Q: The target is a response regulator receiver from Alphaproteobacteria: MPKKVMIVEDNELNMKLFRDLVEVSGYETVLTRSGLNVLELAREHKPNLILMDIQLPEISGLDITKQLKADRSLCSIPVIAVTAFAMKGDEEQMRQGGCEDYMSKPISITHFTSIIKRFLE

The starting binder is a nanobody: QVQLVESGGGLVQAGGSLRLSCAASGRTLYLKTMGWFRQAPGKEREIVGAINLGDGETYYADSVRGRVTISRDYAQNTVYLQMNSLKPEDTAVYYCAATNFGDLYWMRREGMIRYWGQGTQVTVSS

Computed backbone of the complex, before any changes:
């Protein structure tokens, strides 16, 4: 079965871009614009990778990541943070939250594809 | 859907004190940090200070350290900025800000802040 990438992103244009890039790379997608249902969807679909926008409304992507890593059935799923900024301290904050890597917006197609393949292949 | 409403601004003489309030309403369950920014005429907006709504940890910018105190009222979702020994250079529009990040680091990353108030004017006369 093709590997699955969950995309957590509240912006419609970013969601479309990420979905297109993941599917062109040969992977399936699980999409959500809300952080509130991420754990439920992850249990249901069992994705192999989660792309997590850390700037979500309501619950933050960092708090969701901490919840994922605290759940015994979900903690092995790698989480890649997606952020509007990539300052030196931002990376440490995301790593302490449990993110395995990060990408900054605007997204480079080459960089996006490279990171995803590294975690899925 | 979080609304932040500042109050308490006004005109005060140098050396005086002023207390600003910021009331949060709406879907406030996920707010973790709140703070204050200010923008003087012709200058970029800068952080004044911030507070973690859970444990009360505070951060203050060097330009105001020792002259301001941030506190919170658990019962009313309100954060206060007490400003003492005011100087003419404290004249600015003061904005309340809030995030759903728990570490105060993110309050100092202005572009990561989702919720802003409309601002309240503080004018310090010499």
């Amino acid at each position: 079965m093709p590997k699955k990438v969950m995309i957590v992103e509240d912006n419609e244009l970013n969601m479309k871009l990420f979905r297109d890039l993941v599917e062109v790379s040969g992977y399936e997608t699980v999409l959500t614009r809300s952080g509130l249902n991420v754990l439920e969807l992850a249990r249901e679909h069992k994705p192999n990778l989660i792309l997590m926008d850390i700037q979500l409304p309501e619950i933050s992507g960092l708090d969701i990541t901490k919840q994922l890593k605290a759940d015994r059935s979900l903690c092995s799923i790698p989480v890649i943070a997606v952020t509007a900024f990539a300052m030196k301290g931002d990376e440490e904050q995301m790593r302490q939250g449990g993110c395995e890597d990060y990408m900054s917006k605007p997204i480079s197609i080459t960089h996006f594809t490279s990171i995803i393949k590294r975690f899925l292949e | 859907q979080v609304q932040l409403v500042e109050s308490g601004g006004g005109l005060v003489q140098a050396g005086g004190s002023l207390r600003l309030s910021c009331a949060a309403s709406g879907r406030t369950l996920y707010l973790k940090t709140m703070g204050w920014f200010r923008q003087a005429p012709g200058k970029e907006r800068e952080i004044v200070g911030a507070i973690n709504l859970g444990d009360g940890e505070t951060y203050y910018a060097d330009s105001v350290r020792g002259r301001v105190t941030i506190s919170r009222d658990y019962a009313q979702n309100t954060v206060y900025l007490q400003m003492n020994s005011l100087k003419p250079e404290d004249t600015a529009v003061y904005y309340c800000a809030a995030t759903n990040f728990g570490d105060l680091y993110w309050m100092r990353r202005e572009g990561m802040i989702r919720y802003w108030g409309q601002g309240t004017q503080v004018t310090v006369s010499s």

Where do they meet?

A: All structures and binding effects here are computed predictions, and none is measured. With each chain numbered sequentially, the nanobody's CDR1 and CDR3 cover the target's Ile54–Ser60 loop and helical Leu62 and Asp63. CDR3 also reaches the target's Phe85–Gln93 stretch.

Q: Taking this nanobody as the working design, what about phenylalanine 101 to tyrosine with tyrosine 105 to aspartate, both in CDR3?

A: The variant ranks far lower. Binder Phe101 originally rests against target Ile54, Ser60 and Leu62, while binder Tyr105 hydrogen-bonds to target Asp90. No reliable pose emerges, but a hydroxyl may suit the largely nonpolar patch poorly, and aspartate may repel Asp90.

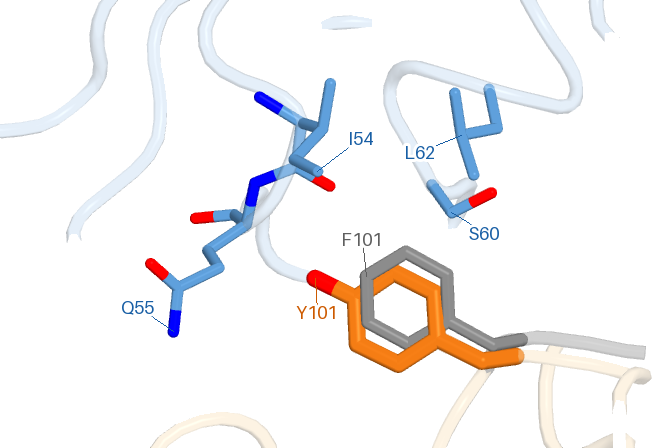
Phenylalanine 101 to tyrosine, overlaid on the earlier pose, with the old side chain gray, the new orange, and target Ile54, Gln55, Ser60 and Leu62 blue. The close-ups each come from a single predicted structure, whose polar contacts are dashed; the description keeps to bonds found in a majority of the models.

Q: And arginine 109 to tryptophan with tyrosine 115 to phenylalanine, also in CDR3?

A: The modelled interface deteriorates sharply. In the working design, Arg109 lies against target Met87 and forms a salt bridge with Asp90, whereas binder Tyr115 only grazes target Glu58. The new arrangement is uncertain, but tryptophan cannot supply that charge pairing.

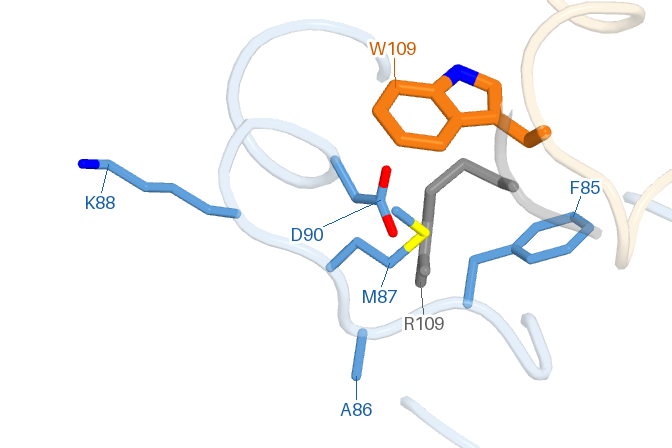
Arginine 109 to tryptophan, near target Met87 and Asp90.

Q: What of asparagine 100 to lysine with phenylalanine 101 to leucine?

A: This pair is predicted to be strongly deleterious. Binder Asn100 hydrogen-bonds to the target backbone at Leu56 and Glu58. Lysine may be too long to replace it, and leucine may cover less surface than the ring, though no dependable structure confirms either.

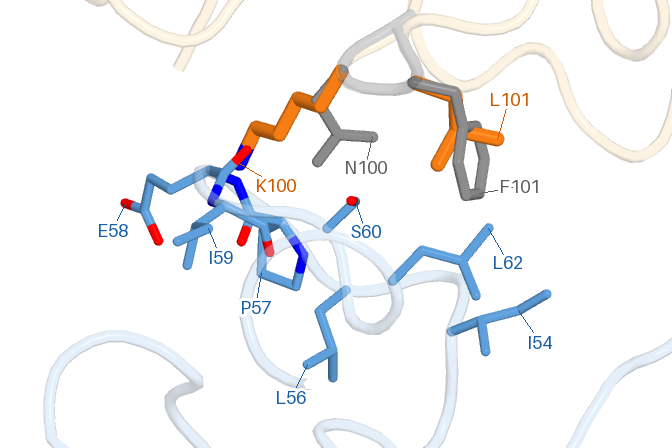
Asparagine 100 to lysine and phenylalanine 101 to leucine, overlaid on the earlier pose beside target Ile54, Leu56, Glu58 and Leu62.

Q: How about tyrosine 30 to asparagine in CDR1, with aspartate 103 to threonine in CDR3?

A: It is expected to be a much weaker binder. The original tyrosine leans on target Leu36, Glu58 and Ile59, and the aspartate on Gln93. The variant cannot be placed confidently, and either change could cost packing.

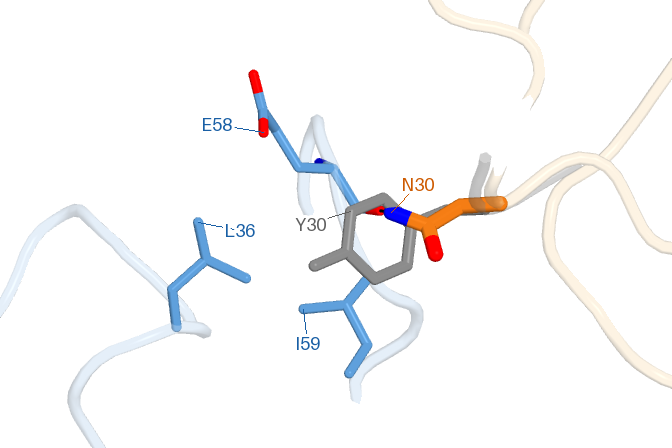
Tyrosine 30 to asparagine, near target Leu36, Glu58 and Ile59.

Q: And phenylalanine 101 to tyrosine with glycine 111 to aspartate?

A: The predicted effect is strongly negative. Binder Gly111 skims target Gln55 and Phe85, so aspartate might crowd them or distort CDR3; the new contacts are unresolved. Both variants carrying Tyr101 fare badly, although neither isolates it.

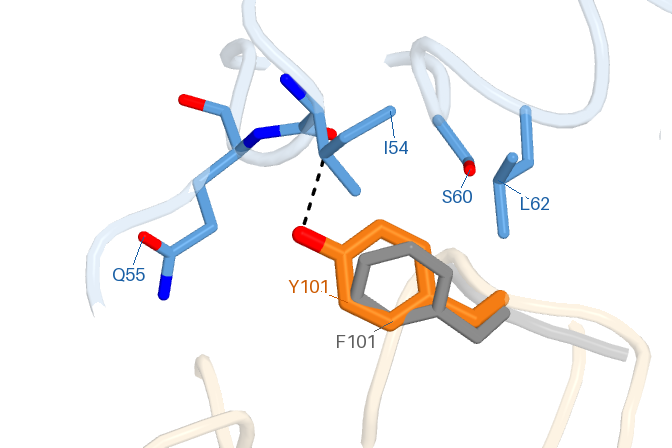
Phenylalanine 101 to tyrosine, beside target Ile54, Gln55, Ser60 and Leu62.

Q: What follows from arginine 109 to leucine with tyrosine 115 to proline?

A: The variant ranks much lower, without a trustworthy pose. Leucine cannot keep the salt bridge to target Asp90, and proline may strain the base of CDR3.

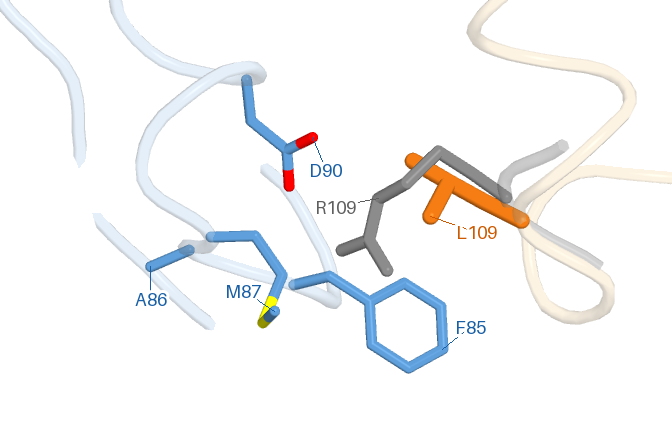
Arginine 109 to leucine, overlaid on the earlier pose near target Met87 and Asp90.

Q: And tyrosine 105 to tryptophan with arginine 114 to asparagine?

A: The modelled interface deteriorates greatly. Binder Tyr105 fits against target Gly89, Asp90 and Gln93, while binder Arg114 contacts target Pro57 and hydrogen-bonds to the Gln55 backbone. With the pose uncertain, one inference is that a bulkier ring and a shorter side chain miss those hydrogen bonds.

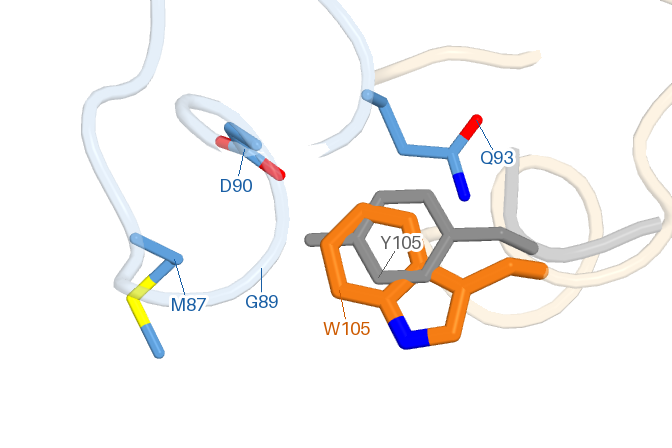
Tyrosine 105 to tryptophan, overlaid on the earlier pose near target Gly89, Asp90 and Gln93.

Q: What does tyrosine 30 to asparagine do alone?

A: It is predicted to be highly deleterious, even with binder Asp103 intact. No clear pose results, but a small amide probably cannot replace the ring against target Leu36, Glu58 and Ile59.

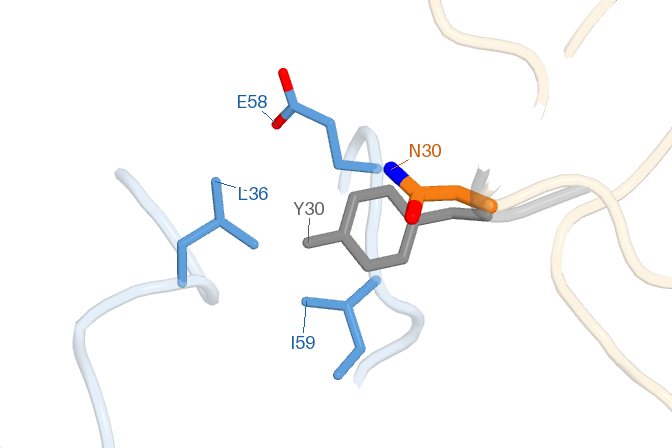
Tyrosine 30 to asparagine, overlaid on the earlier pose beside target Leu36, Glu58 and Ile59.

Q: And lysine 32 to asparagine in CDR1, with glutamate 57 to serine in CDR2?

A: This ranks lower. The lysine's salt bridge to target Asp63 is forfeited, while the glutamate has no consistent target contact to lose. The missing bridge may matter, though the new geometry is unclear.

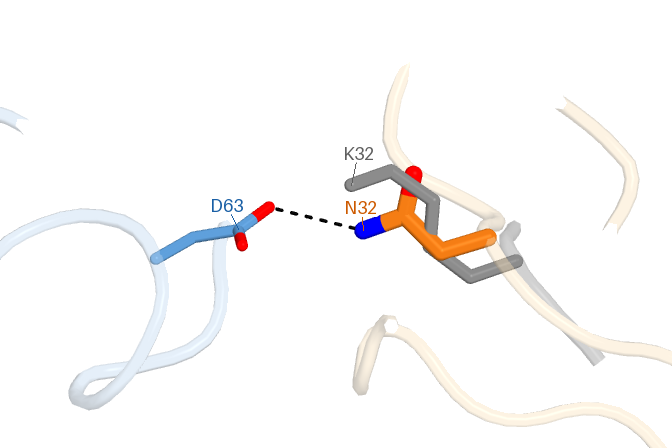
Lysine 32 to asparagine, near target Asp63.

Q: What about asparagine 100 to glycine with arginine 109 to asparagine?

A: A far weaker binder is expected. The changes remove both the amide that grips the target loop's backbone and the charge that pairs with target Asp90. Either loss could explain why the complex lacks a convincing pose.

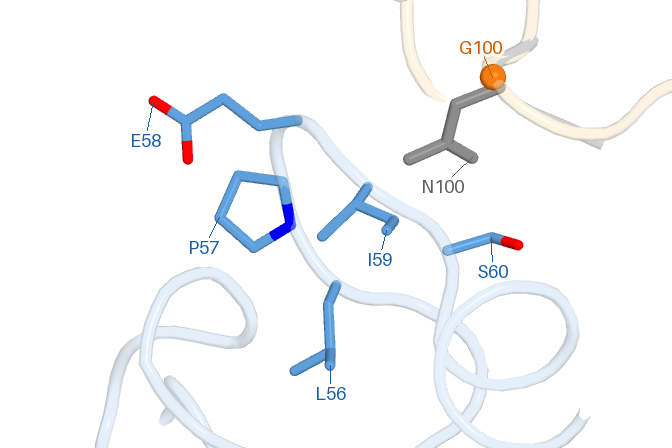
Asparagine 100 to glycine, overlaid on the earlier pose along target Leu56 to Ser60.

Q: And leucine 31 to isoleucine in CDR1, with methionine 112 to phenylalanine in CDR3?

A: The modelled interface improves, and both changes enter the working design. Binder Phe112 keeps methionine's contacts with target Ile54 and Gln55 but loses Phe85, and binder Arg114 loses its hydrogen bond to target Gln55. Neither residue at binder position 31 steadily touches the target. A rigid ring may fit better, but the contacts do not explain the gain, and neither change is isolated.

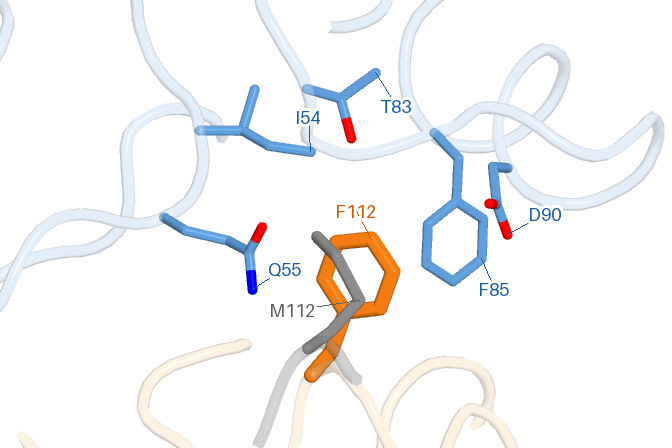
Methionine 112 to phenylalanine, near target Ile54, Gln55 and Phe85.

Q: What of lysine 32 to proline, with glycine 102 to serine in CDR3?

A: The predicted effect is strongly positive, and both are kept. Proline gives up the salt bridge, but binder Ser102 hydrogen-bonds to target Asp63 and Lys66, where glycine merely brushes Asp63. Binder Tyr30 trades target Leu36 and Glu58 for packing and a hydrogen bond with Asp63. Binder Asn100 gains a bond to the target's Pro57 backbone, while binder Arg27 loses its salt bridge to target Glu58. The new hydrogen bonds plausibly outweigh both lost bridges.

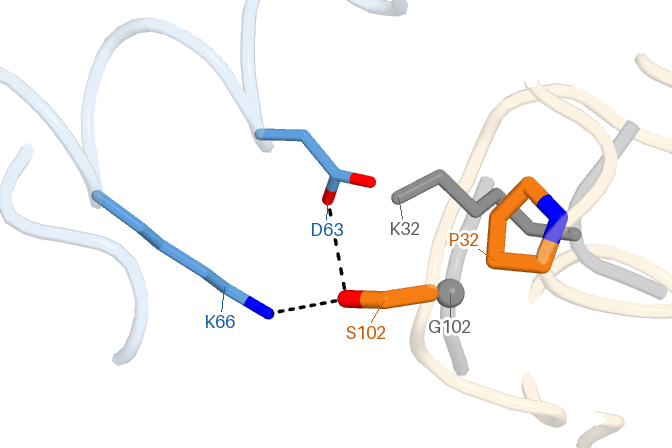
Glycine 102 to serine and lysine 32 to proline, near target Asp63 and Lys66.

Q: And serine 102 to arginine?

A: That variant ranks far lower. Although arginine could complement target Asp63, it may be too large for serine's hydrogen-bonding position and may repel target Lys66. Its placement remains uncertain.

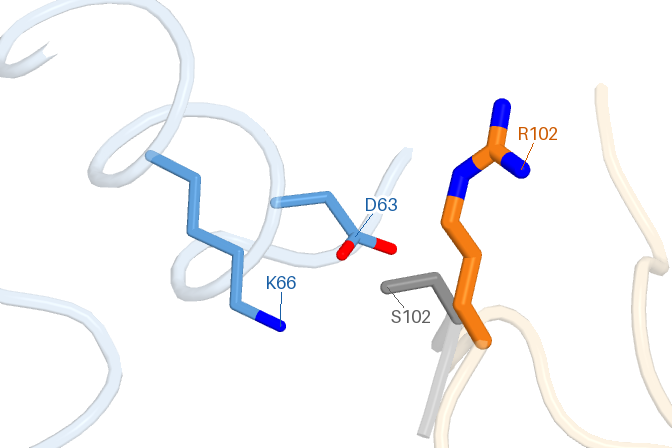
Serine 102 to arginine, near target Asp63 and Lys66.

Q: How about threonine 99 to asparagine in CDR3?

A: It is predicted to be beneficial and joins the working design. Neither residue makes a lasting target contact, but binder Tyr115 gains a hydrogen bond to the target's Pro57 backbone, suggesting an indirect effect on loop shape.

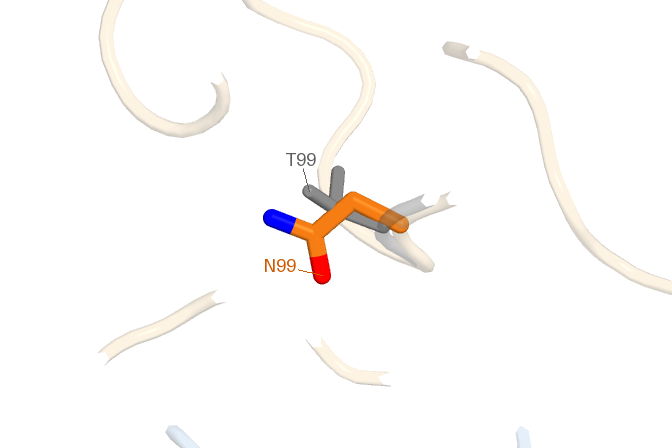
Threonine 99 to asparagine, with no target residue close enough to draw.

Q: And proline 32 to asparagine with glutamate 57 to serine?

A: The modelled interface deteriorates markedly. Binder position 32 still only grazes target Asp63, and binder position 57 has no steady contact. However, binder Tyr30 leaves target Asp63 for Leu36 and Glu58, and binder Asn100 loses packing against target Ile59, although binder Phe101 gains target Gln55. Proline may hold CDR1 in a useful shape, but the accompanying serine could also contribute to the drop.

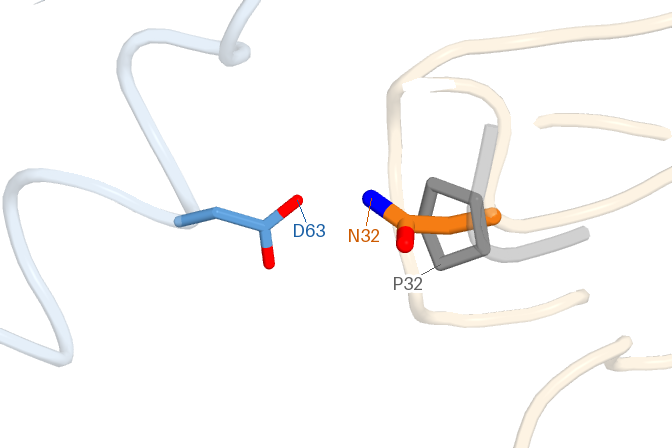
Proline 32 to asparagine, near target Asp63.

Q: Which design ranks highest overall?

A: The one carrying Ile31, Pro32, Asn99, Ser102 and Phe112, expected to be a much stronger binder than the start: QVQLVESGGGLVQAGGSLRLSCAASGRTLYIPTMGWFRQAPGKEREIVGAINLGDGETYYADSVRGRVTISRDYAQNTVYLQMNSLKPEDTAVYYCAANNFSDLYWMRREGFIRYWGQGTQVTVSS

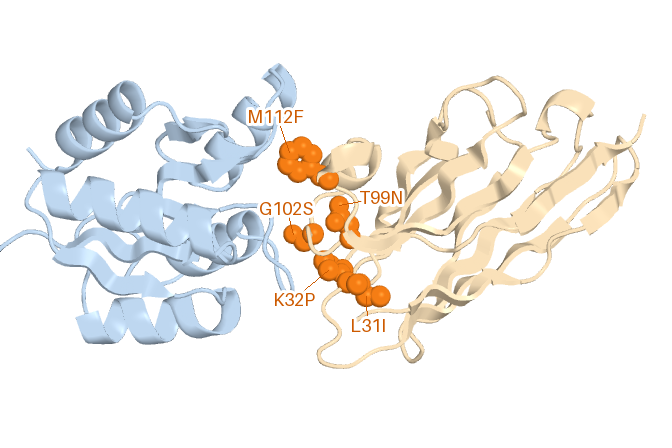
The final complex, with the target pale blue, the binder pale orange and changed side chains as orange spheres.

Q: What does this target want from a binder?

A: The predictions favor aromatic packing combined with well-placed hydrogen bonds. Binder Phe101, Trp106 and Phe112 cover the surface around target Ile54 and Leu62, while the short amide of binder Asn100 engages the target loop's backbone. Target Asp90 pairs with binder Tyr105 and positively charged Arg109, and target Asp63 with binder Tyr30 and small, polar Ser102. The binder's Pro32 and Asn99 may support these contacts through loop shape.

The clearest things to avoid in the binder are shrinking Tyr30 to asparagine and enlarging Ser102 to arginine. Replacing Asn100, Phe101, Tyr105 or Arg109 also looks unfavorable, though that evidence comes only from paired changes.